A phenylalanine on one strand of the target, a STAS/SEC14 domain-containing protein from Flavobacteriaceae, offers its aromatic ring to a nanobody.

The target's sequence is MFQSLKNSPFYKEAFNQLSYSFGTFYLFPGFVVAEINEGVVFSWEDHGKTVTEDIGNLYDENGEGLIYITNRVHNYSVNPIGWLQFYKSKYKLKAYVIVTYSKKGYSNTLLEKLFMSANIYRFTALEKAIEWAKKECLVSTSN

The nanobody starts as EVQLVESGGGVVQPGGSLRLSCVASRIDYEIKAMAWYRQTPGNQRDWLATISRKGYISYADSVKGRFTVSRDNAKNTVYLQMNSLRPEDTALYYCRDIVKAYWGQGTLVTVSS

The two are predicted to dock like this:
Amino acid sequence: MFQSLKNSPFYKEAFNQLSYSFGTFYLFPGFVVAEINEGVVFSWEDHGKTVTEDIGNLYDENGEGLIYITNRVHNYSVNPIGWLQFYKSKYKLKAYVIVTYSKKGYSNTLLEKLFMSANIYRFTALEKAIEWAKKECLVSTSN
Amino acid sequence: EVQLVESGGGVVQPGGSLRLSCVASRIDYEIKAMAWYRQTPGNQRDWLATISRKGYISYADSVKGRFTVSRDNAKNTVYLQMNSLRPEDTALYYCRDIVKAYWGQGTLVTVSS
């Protein structure tokens, strides 16, 4: 039934939520779920720099250990050069995870792959992406 | 290598209190944003609370109002104050860096039934 994080059983597990005019970011141990608003043209200068700095302060991290899940419940576009600016600013990601619900939603991500240095994973269900991310965040647990 | 070390566990009666501590094994490692977890036999580790260096704090619903997370940056230590303990709080308690998989060995809390 749920595609949005707020309507999912995972909502209560987020330790923080960042809400902007352009989208909402839900913060979990080891990963972030982003939901960008319909029609946004997401760019580093207008959106990415501010949210990246805010998230970095909350995790005390440059992103190297963080999984970023983009939950594409709305259609928006990303200026893919923004990833170059992200990396030039010394930020990183452990993994880039794309959750799409349509062919158009997926095709909007294709140019980002050219500029993304992290491994890219795709899911068609938010639950599966989050369960995968949780397992990846528990890597040093024995037995 | 960095290891986290939990302490302060023990046996307590229902309604009692305990304070857990989390420190780093290396003196030159500054503890970053941290989370507390607990685990009962046969189950996954459950997230309880998170605290960042800047003082952003959050709690799982199951412990809100009874548990308080805090930190002392001068001592490079993170704490979990547990009040109004119940038998269902019996578990092995862990601290971890909320990004990296730096875990401790855990400290056992037993609340007698």

Both chains are numbered sequentially, with no antibody scheme. That ring, the target's Phe15, shares the site with a helix carrying Asn57 to Tyr59, loops carrying Pro29, Gly30, Asp60 and Glu61, and helical Cys137 and Leu138. The structures are computed models, so every effect on binding is a prediction rather than a measurement. Each mutant is built on the best design so far, called the current lead, and compared with it.

## Arginine at 98

Is the nanobody likely to gain or lose affinity with Ile98 to Arg, in CDR3? The prediction is a loss. Isoleucine packs against the target's Phe15 and Tyr59 while its backbone hydrogen-bonds to that of Gly30. With arginine, no reliable complex emerges, perhaps because a charge is costly beside these aromatic rings.

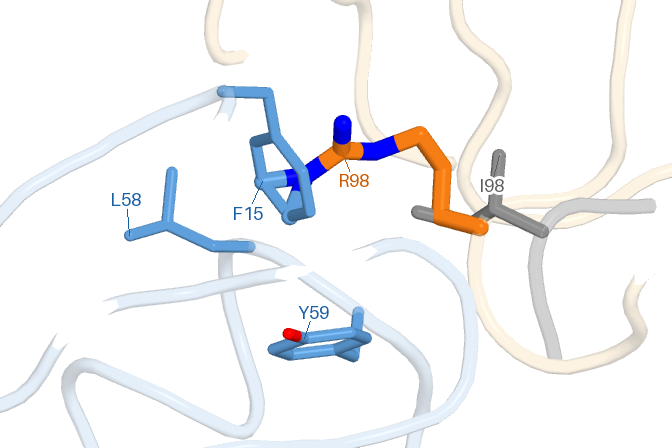
Ile98 to Arg near the target's Phe15, Leu58 and Tyr59, with the old side chain gray, the new one orange and target residues blue. Throughout, dashed lines are the polar contacts of just the one model drawn; the text follows the consensus of the predictions, so the two can differ.

## Serine at 98

What does Ile98 to Ser do to affinity? Predicted affinity falls, and again the model cannot place the binder with confidence. Small, polar serine probably cannot replace isoleucine's hydrophobic contact with the target's rings. Ile98 stays.

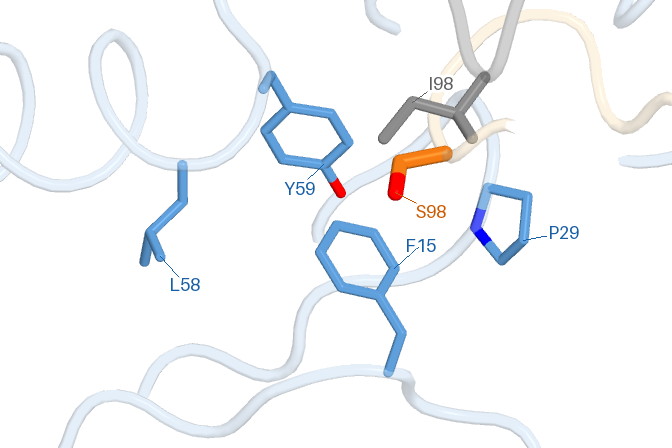
Ile98 to Ser near the target's Phe15, Pro29, Leu58 and Tyr59.

## Arginine at 32

Is the Lys32 to Arg mutant, altered in CDR1, a poorer binder? No, it is predicted to be a better one. Lysine only grazes the target's Asp60, whereas arginine forms a salt bridge with Glu61. Its longer reach and broad charged tip seem to suit this acidic loop. Arg32 is carried forward.

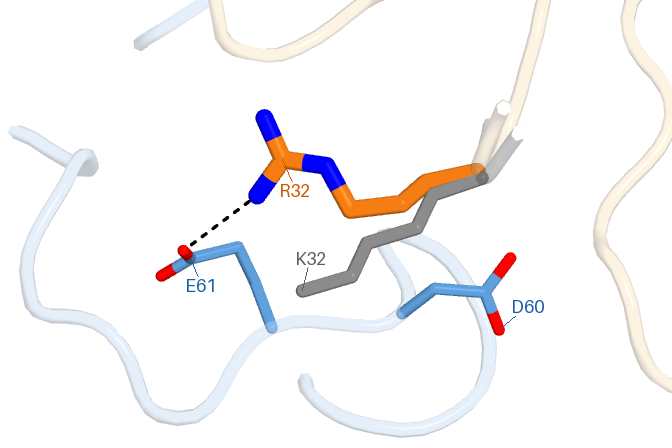
Lys32 to Arg beside the target's Asp60 and Glu61.

## Positions 58 and 98

Do Ser58 to Asn in CDR2 and Ile98 to Met together gain or lose affinity? A gain is expected. Asparagine keeps serine's hydrogen bond to the backbone of the target's Phe15. Methionine retains the Phe15 packing and Gly30 backbone bond but trades Tyr59 for Pro29, while the binder's Ala33 stops packing on Asp60. A flexible, nonpolar chain plausibly fits here, though neither mutation can be credited alone. Both are kept.

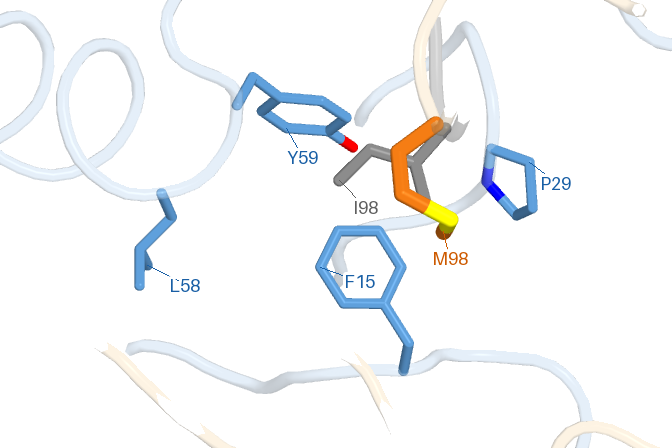
Ile98 to Met among the target's Phe15, Pro29, Leu58 and Tyr59.

## Isoleucine at 99

How does Val99 to Ile, in CDR3, affect affinity? Computed affinity decreases. Both side chains lie against the target's Tyr59, Glu61, Gly65 and Leu66, so the contacts do not explain the loss. Val99 stays.

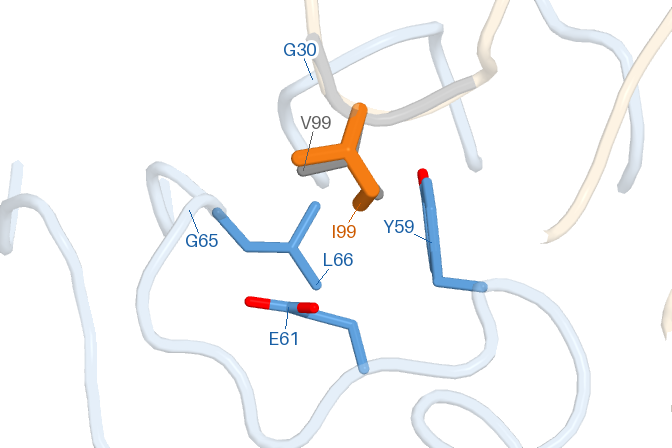
Val99 to Ile near the target's Gly30, Tyr59, Glu61, Gly65 and Leu66.

## Positions 33 and 101

Do Ala33 to Leu in CDR1 and Ala101 to Ile in CDR3 make a poorer binder? Yes, far poorer by prediction. In the current lead, Ala33 rests on the target's Tyr59 and hydrogen-bonds through its backbone to Asp60, while Ala101 touches Leu138. The mutant has no dependable bound arrangement. Either larger side chain might crowd the interface, and neither is kept.

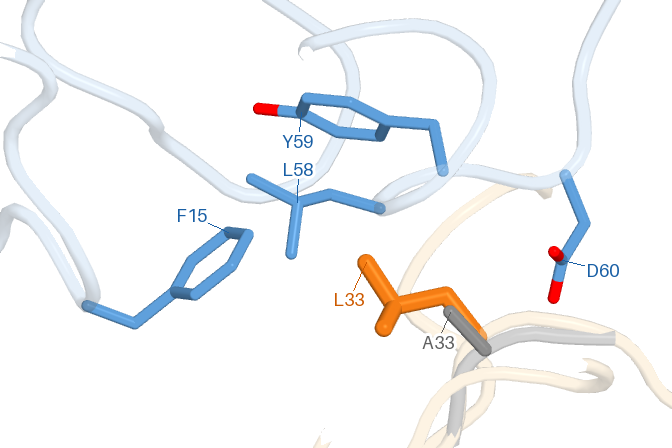
Ala33 to Leu near the target's Phe15, Leu58, Tyr59 and Asp60.

## Positions 58 and 101

Is affinity likely to rise or fall with Asn58 to Gln and Ala101 to Leu? It is likely to fall. Glutamine packs on the target's Asn16 but gives up the hydrogen bond to the Phe15 backbone. Leucine meets Pro29, Gly30 and Cys137 instead of Leu138. The lost bond could be responsible, but this pair alone cannot show that, and it is set aside.

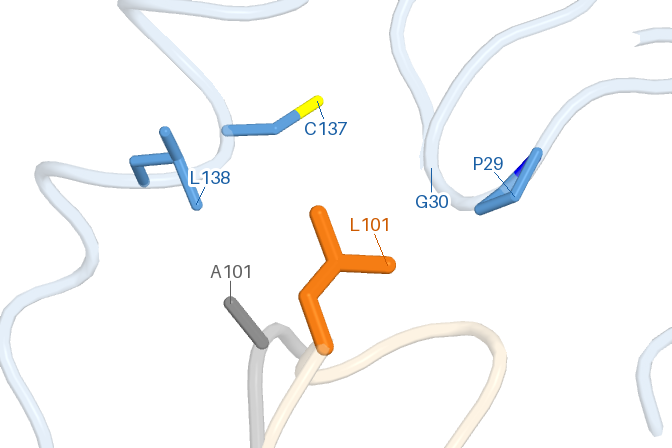
Ala101 to Leu near the target's Pro29, Gly30, Cys137 and Leu138.

## Threonine at 56

What is the effect of Tyr56 to Thr, in CDR2? Modelled affinity drops sharply. Tyrosine covers the target's Asn57 and Leu58, whereas threonine reaches only Leu58, and the binder's Lys54 also stops packing on Asn57. Threonine seems too short to cover this stretch of helix, so Tyr56 remains.

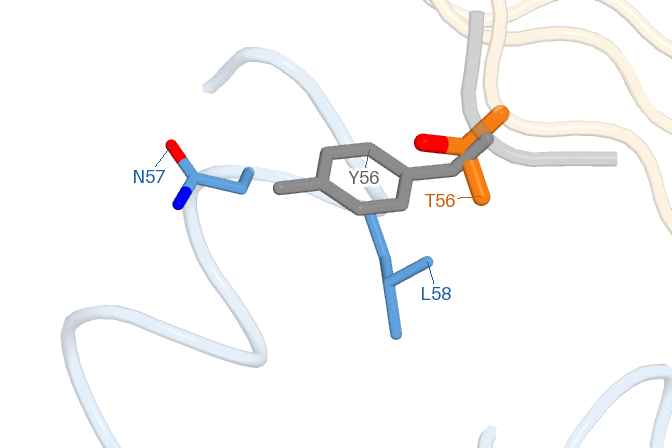
Tyr56 to Thr beside the target's Asn57 and Leu58.

## Arginine at 100

Is the Lys100 to Arg mutant, altered in CDR3, a poorer binder? No, the two are predicted to be about equivalent. Lysine has no persistent partner, while arginine forms a salt bridge with the target's Glu61, and the binder's Ser52 gains contact with Leu58. Since the binder's Arg32 already pairs with Glu61 in the current lead, another positive charge may add little. Lys100 stays.

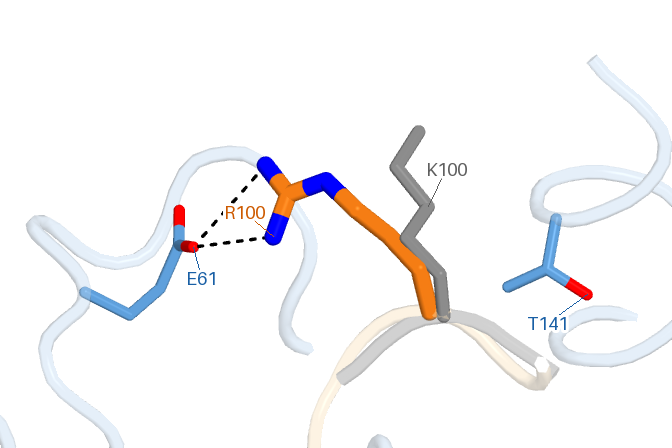
Lys100 to Arg near the target's Glu61 and Thr141.

## Leucine at 101

Does Ala101 to Leu on its own gain or lose affinity? It is predicted to gain. Alanine touches only the target's Leu138, while leucine extends across Pro29, Cys137 and Leu138, a good nonpolar match. The binder's Ser52 also gains Leu58 packing and a hydrogen bond to the target's Asn57 backbone. Leu101 joins the current lead, and the result points to Gln58 as the likely liability in the earlier pair.

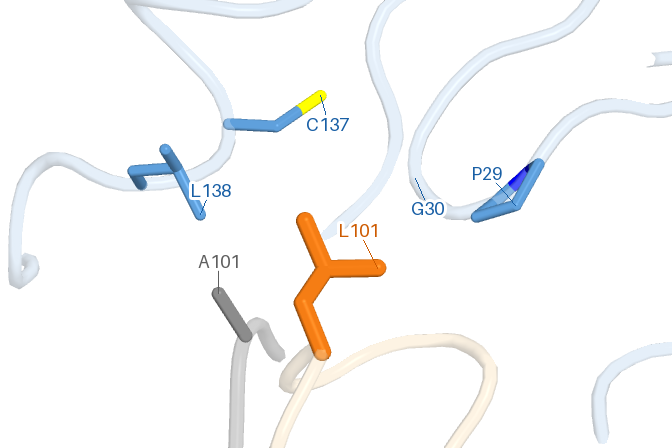
Ala101 to Leu beside the target's Pro29, Gly30, Cys137 and Leu138.

## Leucine at 56

How does Tyr56 to Leu affect affinity? The models show no discernible effect. Leucine keeps contact with the target's Asn57 and Leu58, and the binder's Ala33 regains its packing on Asp60. Taken with threonine, this suggests that nonpolar reach matters more than an aromatic ring. The current lead keeps Tyr56.

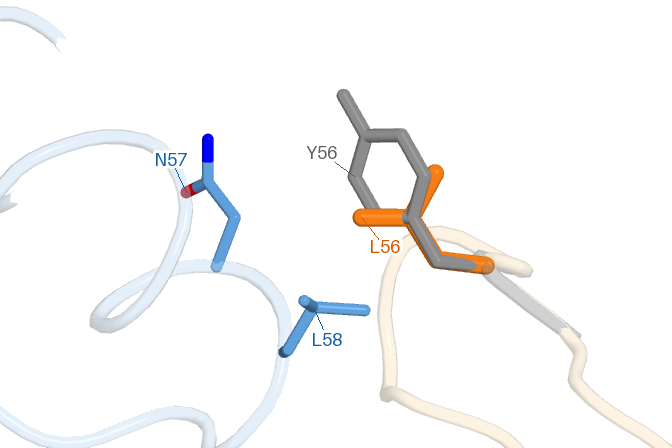
Tyr56 to Leu beside the target's Asn57 and Leu58.

## Positions 52 and 56

Do Ser52 to Gln and Tyr56 to Arg, both in CDR2, make a poorer binder? Yes, a much poorer one is predicted. Serine and tyrosine both engage the target's Asn57 and Leu58, but their replacements yield no trustworthy complex. Glutamine may be too long for serine's place, or arginine too polar for tyrosine's. Both are dropped.

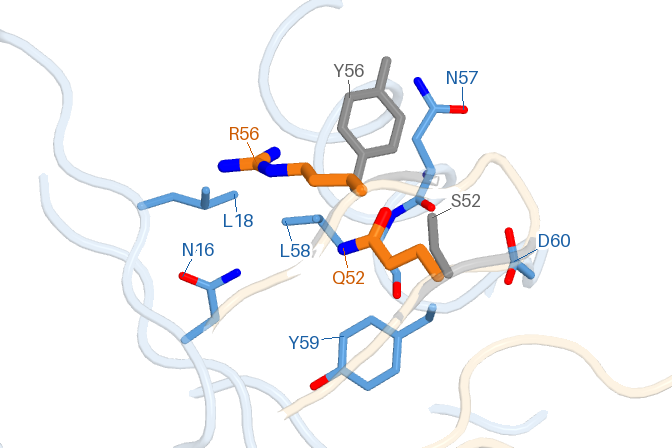
Ser52 to Gln and Tyr56 to Arg, laid onto the earlier design's pose, near the target's Asn16 and Asn57 to Asp60.

## Positions 99 and 101

Are Val99 to Gln and Leu101 to Val likely to raise or lower affinity? They are expected to lower it greatly. In the current lead, Val99 lies against the target's Tyr59 and Glu61, and Leu101 spans Pro29, Cys137 and Leu138. The mutant's placement is uncertain. Added polarity at 99 or shorter reach at 101 could each weaken the packing, and neither mutation is retained.

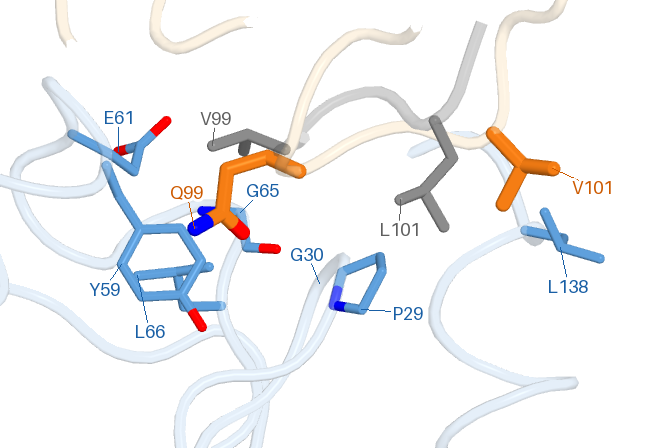
Val99 to Gln and Leu101 to Val, laid onto the earlier design's pose, near the target's Pro29, Tyr59, Glu61 and Leu138.

## Positions 33 and 54

What do Ala33 to Trp and, in CDR2, Lys54 to Leu do to affinity? Computed affinity falls steeply, with no convincing bound model. Tryptophan may not fit where alanine meets the target's Tyr59 and Asp60, and leucine's side chain cannot hydrogen-bond to Asn57 as lysine can. The effects cannot be separated, and both mutations are discarded.

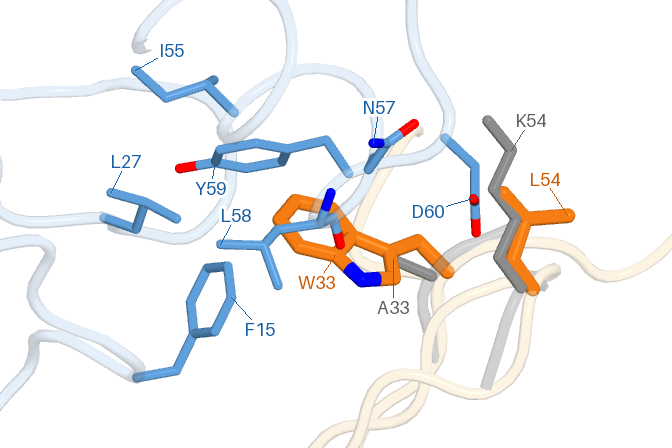
Ala33 to Trp and Lys54 to Leu, laid onto the earlier design's pose, near the target's Phe15 and Asn57 to Asp60.

## Positions 55 and 57

Do Gly55 to Leu and Ile57 to Thr, in the binder's CDR2, make a poorer binder? No, the prediction is a better one. Neither position holds a steady contact with the target before or after, so contacts do not explain the gain. An effect on the loop's shape is conceivable. Both mutations enter the current lead.

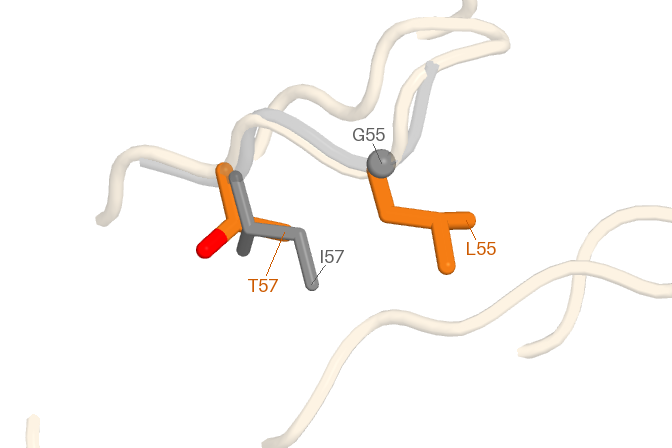
Gly55 to Leu and Ile57 to Thr, with no target residue close enough to be drawn.

## Positions 52 and 53

Do Ser52 to Arg and Arg53 to His, in CDR2, gain or lose affinity? A large loss is predicted. Ser52 bonds to the target's Asn57 backbone and touches Leu58, while Arg53 packs on Asp60 and bonds to it through the backbone. The mutant finds no reliable fit. Crowding at 52 or lost charge beside Asp60 could be responsible, and neither mutation is kept.

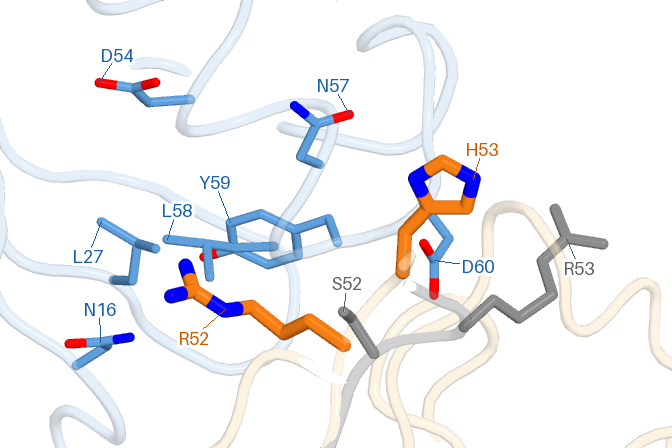
Ser52 to Arg and Arg53 to His, laid onto the earlier design's pose, near the target's Asp54 and Asn57 to Asp60.

## What the target wants

The best design overall combines Lys32 to Arg, Gly55 to Leu, Ile57 to Thr, Ser58 to Asn, Ile98 to Met and Ala101 to Leu. It is predicted to bind far better than the start, through a confidently modelled interface.

Its sequence is EVQLVESGGGVVQPGGSLRLSCVASRIDYEIRAMAWYRQTPGNQRDWLATISRKLYTNYADSVKGRFTVSRDNAKNTVYLQMNSLRPEDTALYYCRDMVKLYWGQGTLVTVSS

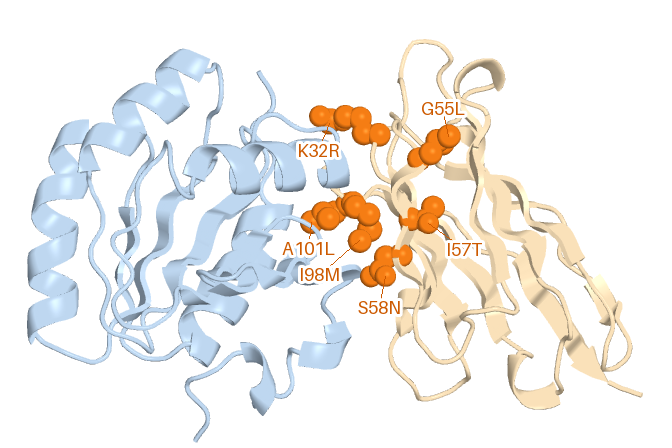
The whole final complex, with the target pale blue, the binder pale orange and side chains that differ from the start as orange spheres.

The predictions favor nonpolar cover over the target's Phe15, Pro29, Tyr59 and Leu138. The binder's Trp47, Thr50 and Met98 meet Phe15, Val99 lies on Tyr59, and Leu101 stretches from Pro29 to Leu138. Around this packing, they favor Arg32 paired with the target's Glu61, tyrosine or leucine at 56 over the target's helix, and a short polar residue at 58 that can bond to the Phe15 backbone. The binder's Ala33, Ser52, Arg53 and Lys54 supply hydrogen bonds to the target's Asp60 and Asn57, while Leu55 and Thr57 are favored as a pair without steady contact.

The models argue against arginine or serine at binder position 98, isoleucine at 99, threonine at 56 and probably glutamine at 58. Extra bulk at 33 or 52 also looks risky, although it appears only alongside other mutations.